Scientist: This site on the flagellar FliJ protein from Gemmataceae mixes greasy leucines with charged side chains. How does a binder cover the former while accommodating the latter?

The target is: MKRFEFPLERLLRVKRQLERIAELELQRAQEATERARAHLQSLRDQLDSLSDKISASVGRVMAPQQWATASGMAERVGQSIQASEREVLTAEQRVLAAAQERTQLATEVEALSTLRRQQADKWQQEVQKHNQNQLDEMVQQRWQAAQGAPAVALYEAEHAA

The starting 89-residue minibinder is: MSDEEQRRFVRRVVRRDLRALRRQVAGAESPQELVAIAKPMVNRVIQIYQAVTDPEAREVLEDFGELLSAIEEDAAAEIAAREARDDGD

Modelled complex:
Amino acid sequence: MKRFEFPLERLLRVKRQLERIAELELQRAQEATERARAHLQSLRDQLDSLSDKISASVGRVMAPQQWATASGMAERVGQSIQASEREVLTAEQRVLAAAQERTQLATEVEALSTLRRQQADKWQQEVQKHNQNQLDEMVQQRWQAAQGAPAVALYEAEHAA
Amino acid sequence: MSDEEQRRFVRRVVRRDLRALRRQVAGAESPQELVAIAKPMVNRVIQIYQAVTDPEAREVLEDFGELLSAIEEDAAAEIAAREARDDGD
């Protein structure tokens, strides 16, 4: 019994493999973005804590060296926040690019899957047509055999003397 | 389109794509580049395969599809291997 074979089966298998790889990259990009956002939030929390401590010192005389130190700390934390904000944006762009690639591969997999289904349907229809034609041929052959036998019997009956 | 026209069309397209494939693969430096090179050619194979009925034309497309599959399989394996090394450090 002949079974259905899809000539482009290897292509479909490879595209599914590439789609799985792209899904993993998307997951990794999403996890990296989550980590970058958590780091940014940690820096913002540190700045808030520093700001609260500075506010508790308001109204006191501070030495010039204490002001220079506080200014340097605020500048350093602010620079770290700005760098972290850029890192979050970069990570988010990676997510968008990975999502676009995954979607494109999913579309390619669907196109091949649709082609496979269409050819399987055509194959099933050809099998059904073949089976019906064989049945019709069997009926025809039995009819011809039955016609031949009565005709011979009639001829013999007519010439029996 | 007649069967002879289908065969002529498919041979012309595959010859053009095969020349481009050989040139571009020689210059490729990453498995991602190999996938990008093969992608439009795979899409053309699928589209033309749906449109033609001649067995010889289809055989040419199937043979080219097999070559493209081998290239993409090698690239997919290399992508996976590189990601395993990156995760393991």

Colleague: It presents its second and third helices. Every structure and outcome here is computed, and none is measured experimentally. Mutations are always in the binder, and the contact partners we name are the target's.

Scientist: What about lysine 39 to threonine with serine 69 to aspartate?

Colleague: Lys39, on helix 2, forms salt bridges with Glu101 and Glu108. Ser69, on helix 3, touches Arg10 and hydrogen-bonds to Leu11's backbone. The mutant ranks far lower, with no reliable pose. Lost charge pairing or a carboxylate beside leucine could be responsible.

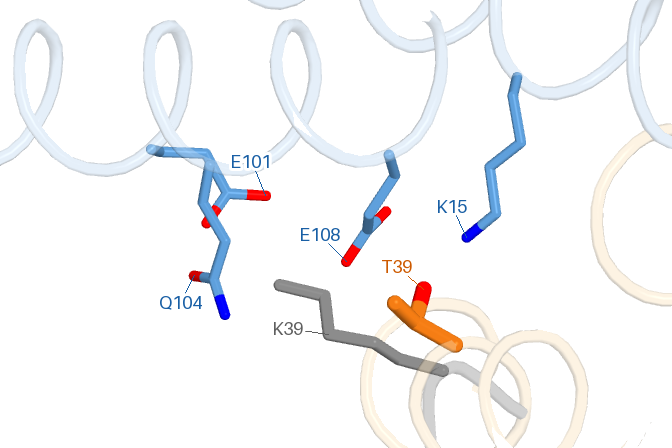
Lysine 39 to threonine overlaid on the earlier pose, with the old side chain gray, the new orange, and target Glu101 and Glu108 blue. Only one of the repeated predictions is pictured each time, with dashes for its possible hydrogen bonds; a bond that most other predictions lack is treated as absent in the text.

Scientist: Valine 45 to methionine, isoleucine 79 to valine and aspartate 87 to alanine?

Colleague: Val45 has no steady partner, Ile79 touches Ile21, and Asp87 pairs with Arg28. This ranks lower. Met45 reaches Leu8, but both shortened residues lose their contacts, which probably outweighs that gain.

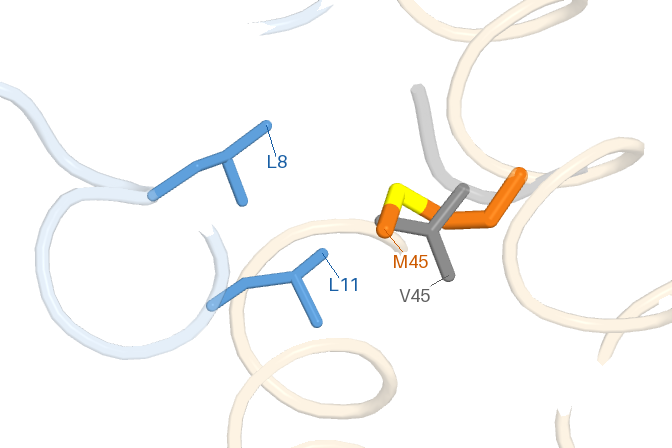
Valine 45 to methionine, near target Leu8 and Leu11.

Scientist: Asparagine 43 to tyrosine, glutamine 50 to methionine and glutamate 62 to tryptophan?

Colleague: Asn43 grazes Glu108, Gln50 meets Leu115, and Glu62 rests on Pro7. The combination ranks far lower. Its placement is uncertain, so crowding by the rings is only a guess.

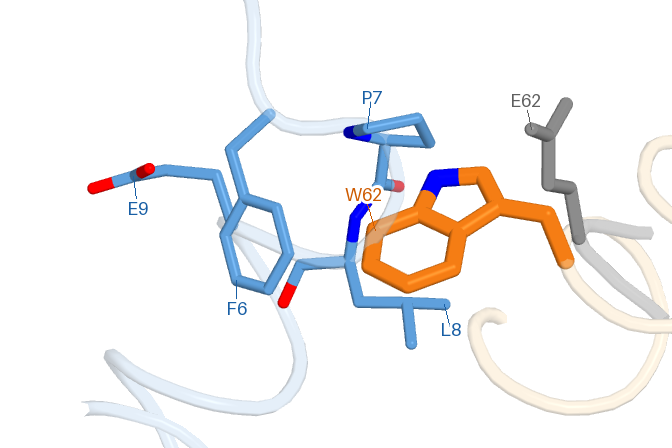
Glutamate 62 to tryptophan on the earlier pose, near target Pro7 and Leu8.

Scientist: Serine 69 to glutamine with alanine 76 to methionine?

Colleague: Ser69 sits against Arg10 and Leu11, and Ala76 against Gln17 and Leu18. It ranks far lower, without a dependable pose. Glutamine may need more room than position 69 offers.

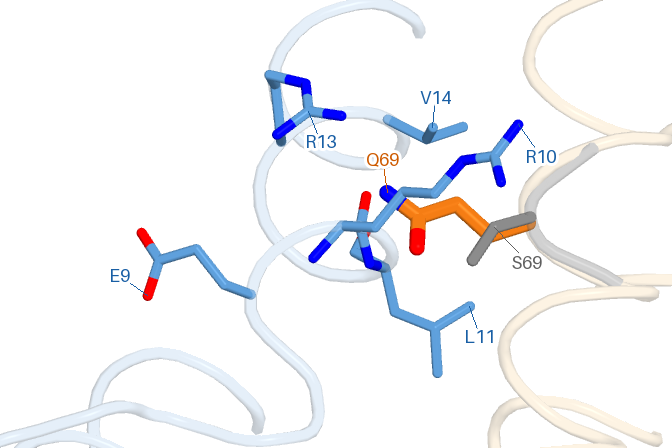
Serine 69 to glutamine on the earlier pose, near target Arg10 and Leu11.

Scientist: Glycine 65 to methionine, serine 69 to leucine and glutamate 72 to isoleucine?

Colleague: Gly65 brushes Leu11 beside Ser69, while Glu72 touches Val14 and Leu18 and pairs with Lys15. This mutant ranks lower. Its contacts are unresolved, but added hydrophobic bulk apparently isn't enough.

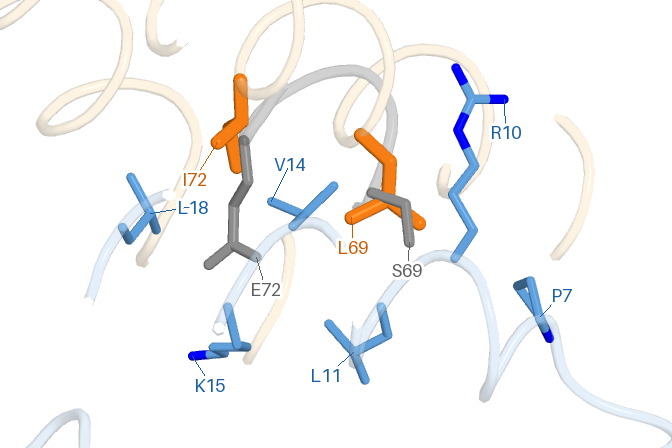
Serine 69 to leucine and glutamate 72 to isoleucine, near target Leu11 and Lys15.

Scientist: Glutamine 50 to valine with serine 69 to glutamate?

Colleague: Gln50 contacts Leu115, and Ser69 contacts Arg10 and Leu11. The pair ranks far lower, with no clear docking. Suspicion again falls on enlarging residue 69, though no mutant isolates that.

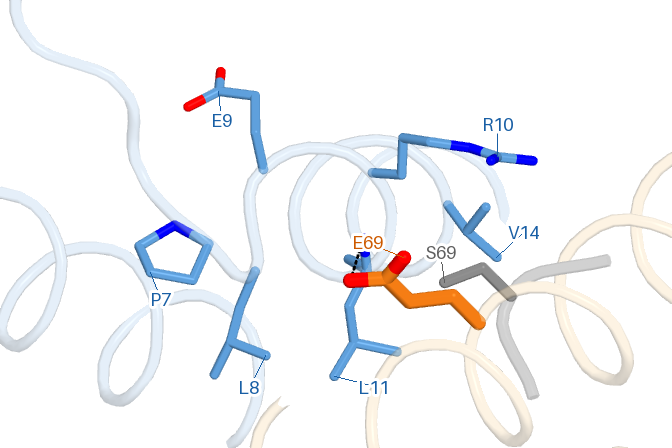
Serine 69 to glutamate, near target Arg10 and Leu11.

Scientist: Asparagine 43 to lysine, valine 45 to tyrosine and glutamate 72 to phenylalanine?

Colleague: Only Glu72 has firm contacts, with Val14, Lys15 and Leu18. The result ranks far lower. No trustworthy pose emerges to explain why.

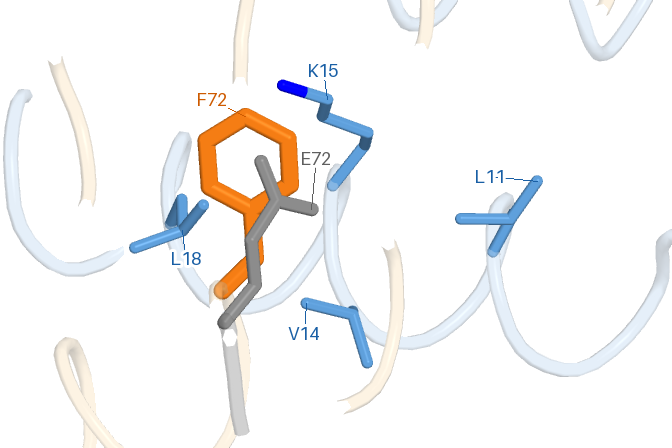
Glutamate 72 to phenylalanine on the earlier pose, near target Val14, Lys15 and Leu18.

Scientist: Glycine 65 to phenylalanine with serine 69 to alanine?

Colleague: Gly65 scarcely reaches Leu11, whose backbone hydrogen-bonds with Ser69. This ranks far higher and replaces the start as the running best. Phe65 covers Leu8 and Leu11, while Ala69 nestles against Arg10 and Leu11 without that bond. Leucine burial and a small, helix-favoring alanine could each help.

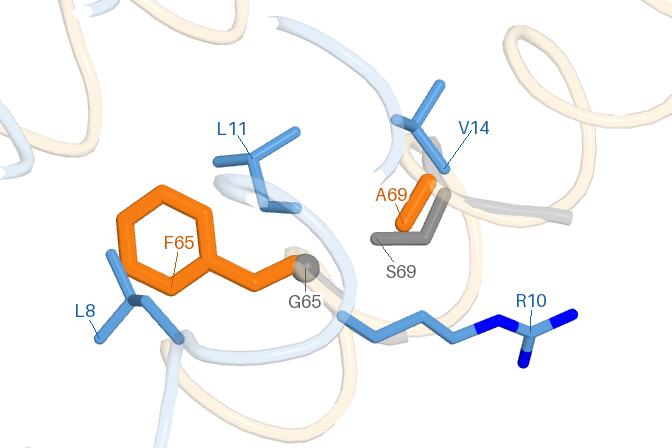
Glycine 65 to phenylalanine and serine 69 to alanine, near target Leu8, Arg10 and Leu11.

Scientist: From there, lysine 39 to leucine, glutamate 83 to aspartate and aspartate 87 to serine?

Colleague: Lys39 pairs with Glu101, and Glu83 with Arg28, which Asp87 now only grazes. The mutant ranks lower. Leu39 touches Leu105 and Glu108, Asp83 keeps its bridge, and Ser87 has no steady partner. Losing the lysine's charge is a plausible cause.

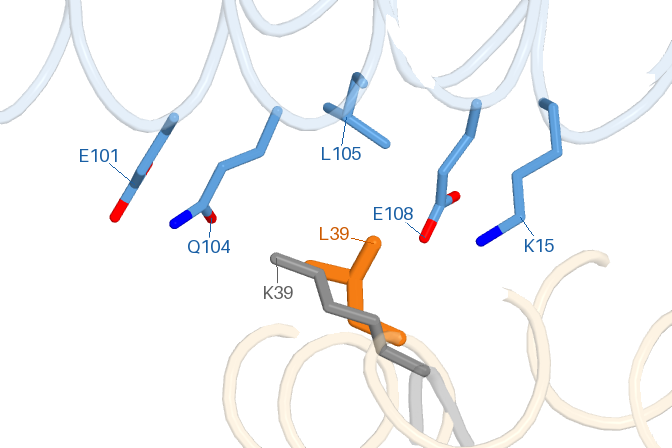
Lysine 39 to leucine, near target Glu101, Leu105 and Glu108.

Scientist: Valine 42 to alanine with asparagine 43 to serine?

Colleague: Val42 lies against Leu11, and Asn43 skims Glu108. Together the mutations rank far lower. Ser43 hydrogen-bonds to Glu108, but Ala42 leaves Leu11 and only brushes Lys15. That lost packing may matter in this background.

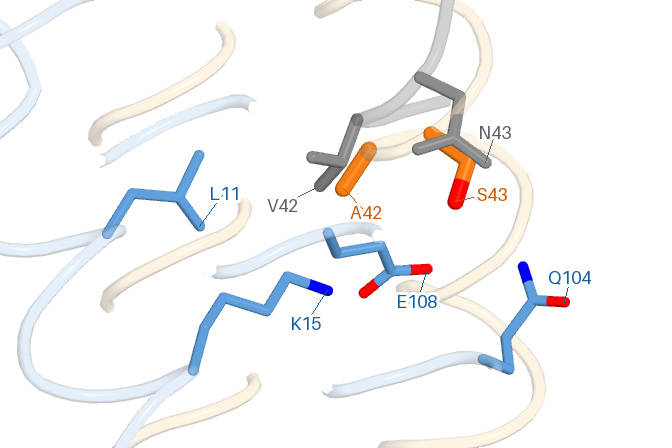
Valine 42 to alanine and asparagine 43 to serine, near target Leu11 and Glu108.

Scientist: Valine 35 to isoleucine, tyrosine 49 to tryptophan and alanine 69 to tyrosine?

Colleague: Val35 meets Leu18, Tyr49 meets Leu115, and Ala69 faces Arg10 and Leu11. This ranks far lower and cannot be placed reliably. All three grow, but trouble at 69 would fit the other large replacements there.

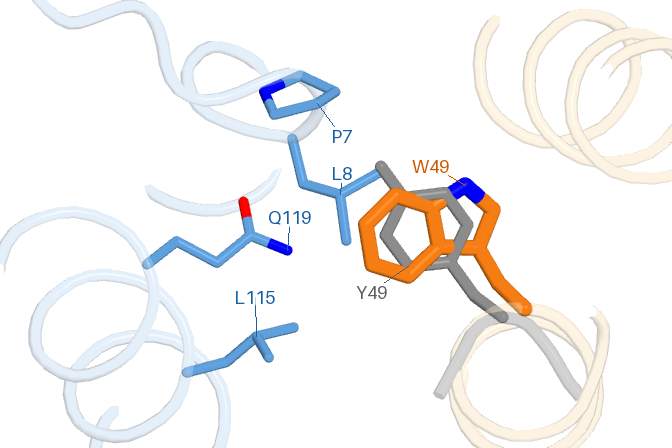
Tyrosine 49 to tryptophan, near target Leu115 and Gln119.

Scientist: Phenylalanine 65 to glycine with alanine 76 to leucine?

Colleague: Phe65 covers Leu8 and Leu11, and Ala76 touches Gln17 and Leu18. The mutant ranks about level, so the running best stays. Leu76 keeps those partners and adds Ile21, perhaps offsetting the missing ring.

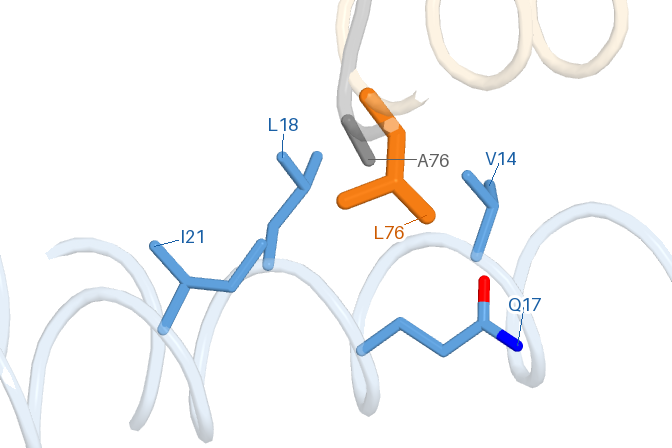
Alanine 76 to leucine, near target Gln17, Leu18 and Ile21.

Scientist: Valine 42 to alanine, phenylalanine 65 to glycine and alanine 76 to leucine together?

Colleague: Val42 and Phe65 share Leu11, while Ala76 meets Gln17 and Leu18. This ranks higher, and all three carry forward. Leu76 lies on Gln17 and Leu18, Ala42 and Gly65 make only glancing contact, and binder Ile46 gains Leu11 and Glu108. Only Ala42 distinguishes this from the previous mutant, so it seems helpful here, possibly by letting Ile46 settle closer. Its earlier showing suggests that this depends on its neighbors.

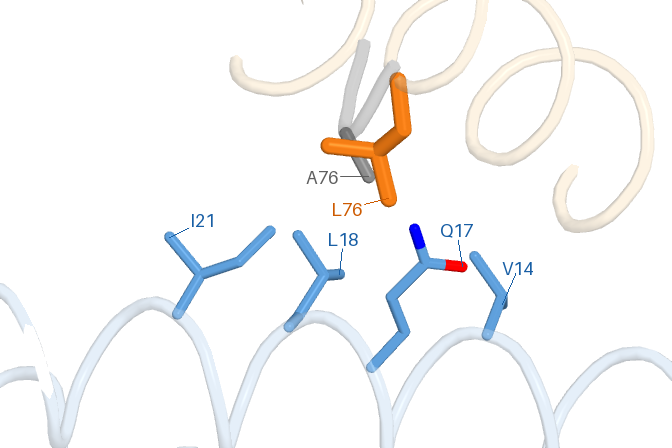
Alanine 76 to leucine, with target Val14, Gln17 and Leu18.

Scientist: Glutamate 72 to arginine with glutamate 73 to methionine?

Colleague: Both glutamates touch Val14; Glu72 pairs with Lys15, and Glu73 with Arg10 and Arg13. Replacing them ranks far lower and leaves the pose uncertain. Removing two acids and adding a positive charge probably suits this basic patch poorly.

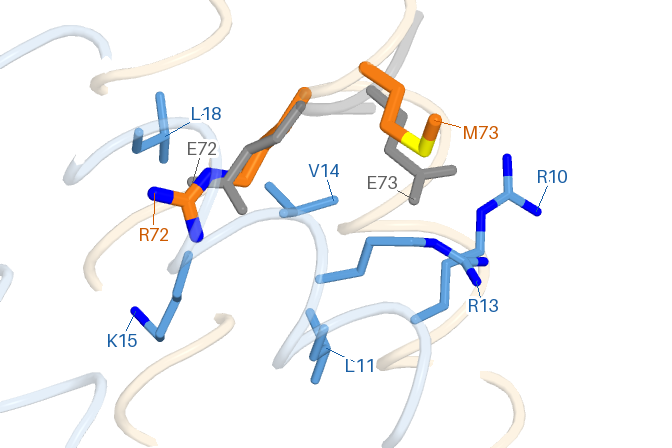
Glutamate 72 to arginine and glutamate 73 to methionine, near target Arg10, Arg13 and Lys15.

Scientist: Glycine 65 to aspartate with glutamate 72 to tyrosine?

Colleague: Gly65 grazes Leu11, and Glu72 engages Val14 and Lys15. This one ranks lower. Tyr72 touches Leu11, Val14 and Leu18 and hydrogen-bonds to Lys15, while Asp65 meets Leu8 and Leu11. Putting charge against leucines and giving up a salt bridge may cost more than the packing returns.

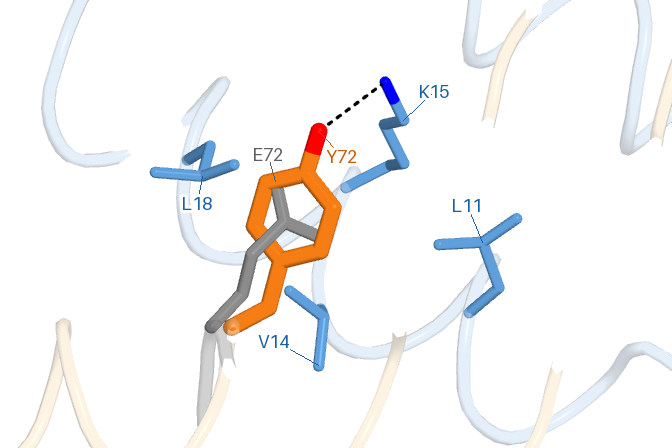
Glutamate 72 to tyrosine, near target Val14, Lys15 and Leu18.

Scientist: Asparagine 43 to serine, glutamate 66 to aspartate and alanine 70 to tyrosine?

Colleague: Asn43 rests on Glu108, and Glu66 pairs with Arg10, which Ala70 hardly reaches. The mutant ranks higher and becomes the running best. Ser43 hydrogen-bonds to Glu108, Asp66 keeps the bridge, and Tyr70 lies against Arg10, although binder Glu72 loses its Lys15 pairing. Aromatic rings often suit arginine, but any of the three could contribute.

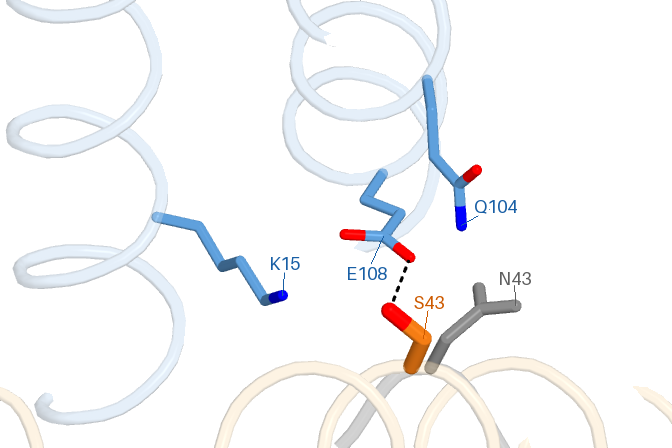
Asparagine 43 to serine, near target Gln104 and Glu108.

Scientist: Which design is best overall?

Colleague: That one, which ranks far higher than the start and has a confidently predicted interface. It carries Ala42, Ser43, Asp66, Ala69, Tyr70 and Leu76.

Its sequence is: MSDEEQRRFVRRVVRRDLRALRRQVAGAESPQELVAIAKPMASRVIQIYQAVTDPEAREVLEDFGDLLAYIEEDALAEIAAREARDDGD

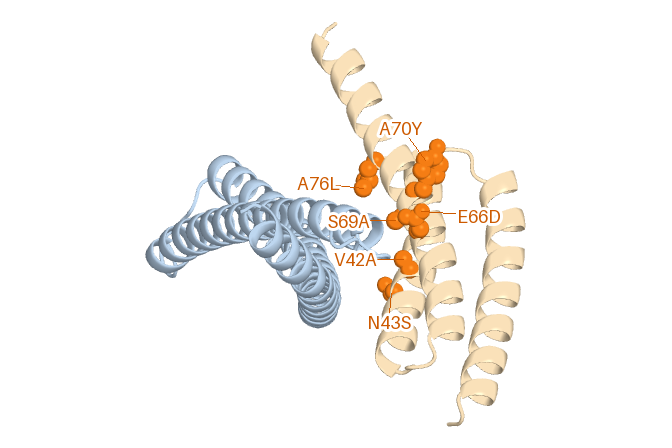
The final complex, with the target pale blue, the binder pale orange, and side chains differing from the start as orange spheres.

Scientist: So what does this target want?

Colleague: The predictions favor a hydrophobic center with matched polar edges. On binder helix 2, Ile46 and Tyr49 cover target leucines, Lys39 pairs with Glu101, and Ser43 hydrogen-bonds to Glu108. On helix 3, they favor tiny Ala69 against Arg10 and Leu11, Leu76 against Gln17 and Leu18, and acids at 66 and 73 joining Tyr70 around Arg10.

They argue against large or charged residues at binder position 69, and against replacing Lys39 or Glu72, though those mutations always come with others. Bulk at 42, 65 and 76 is best judged together, since the preferred size at one appears to depend on the rest.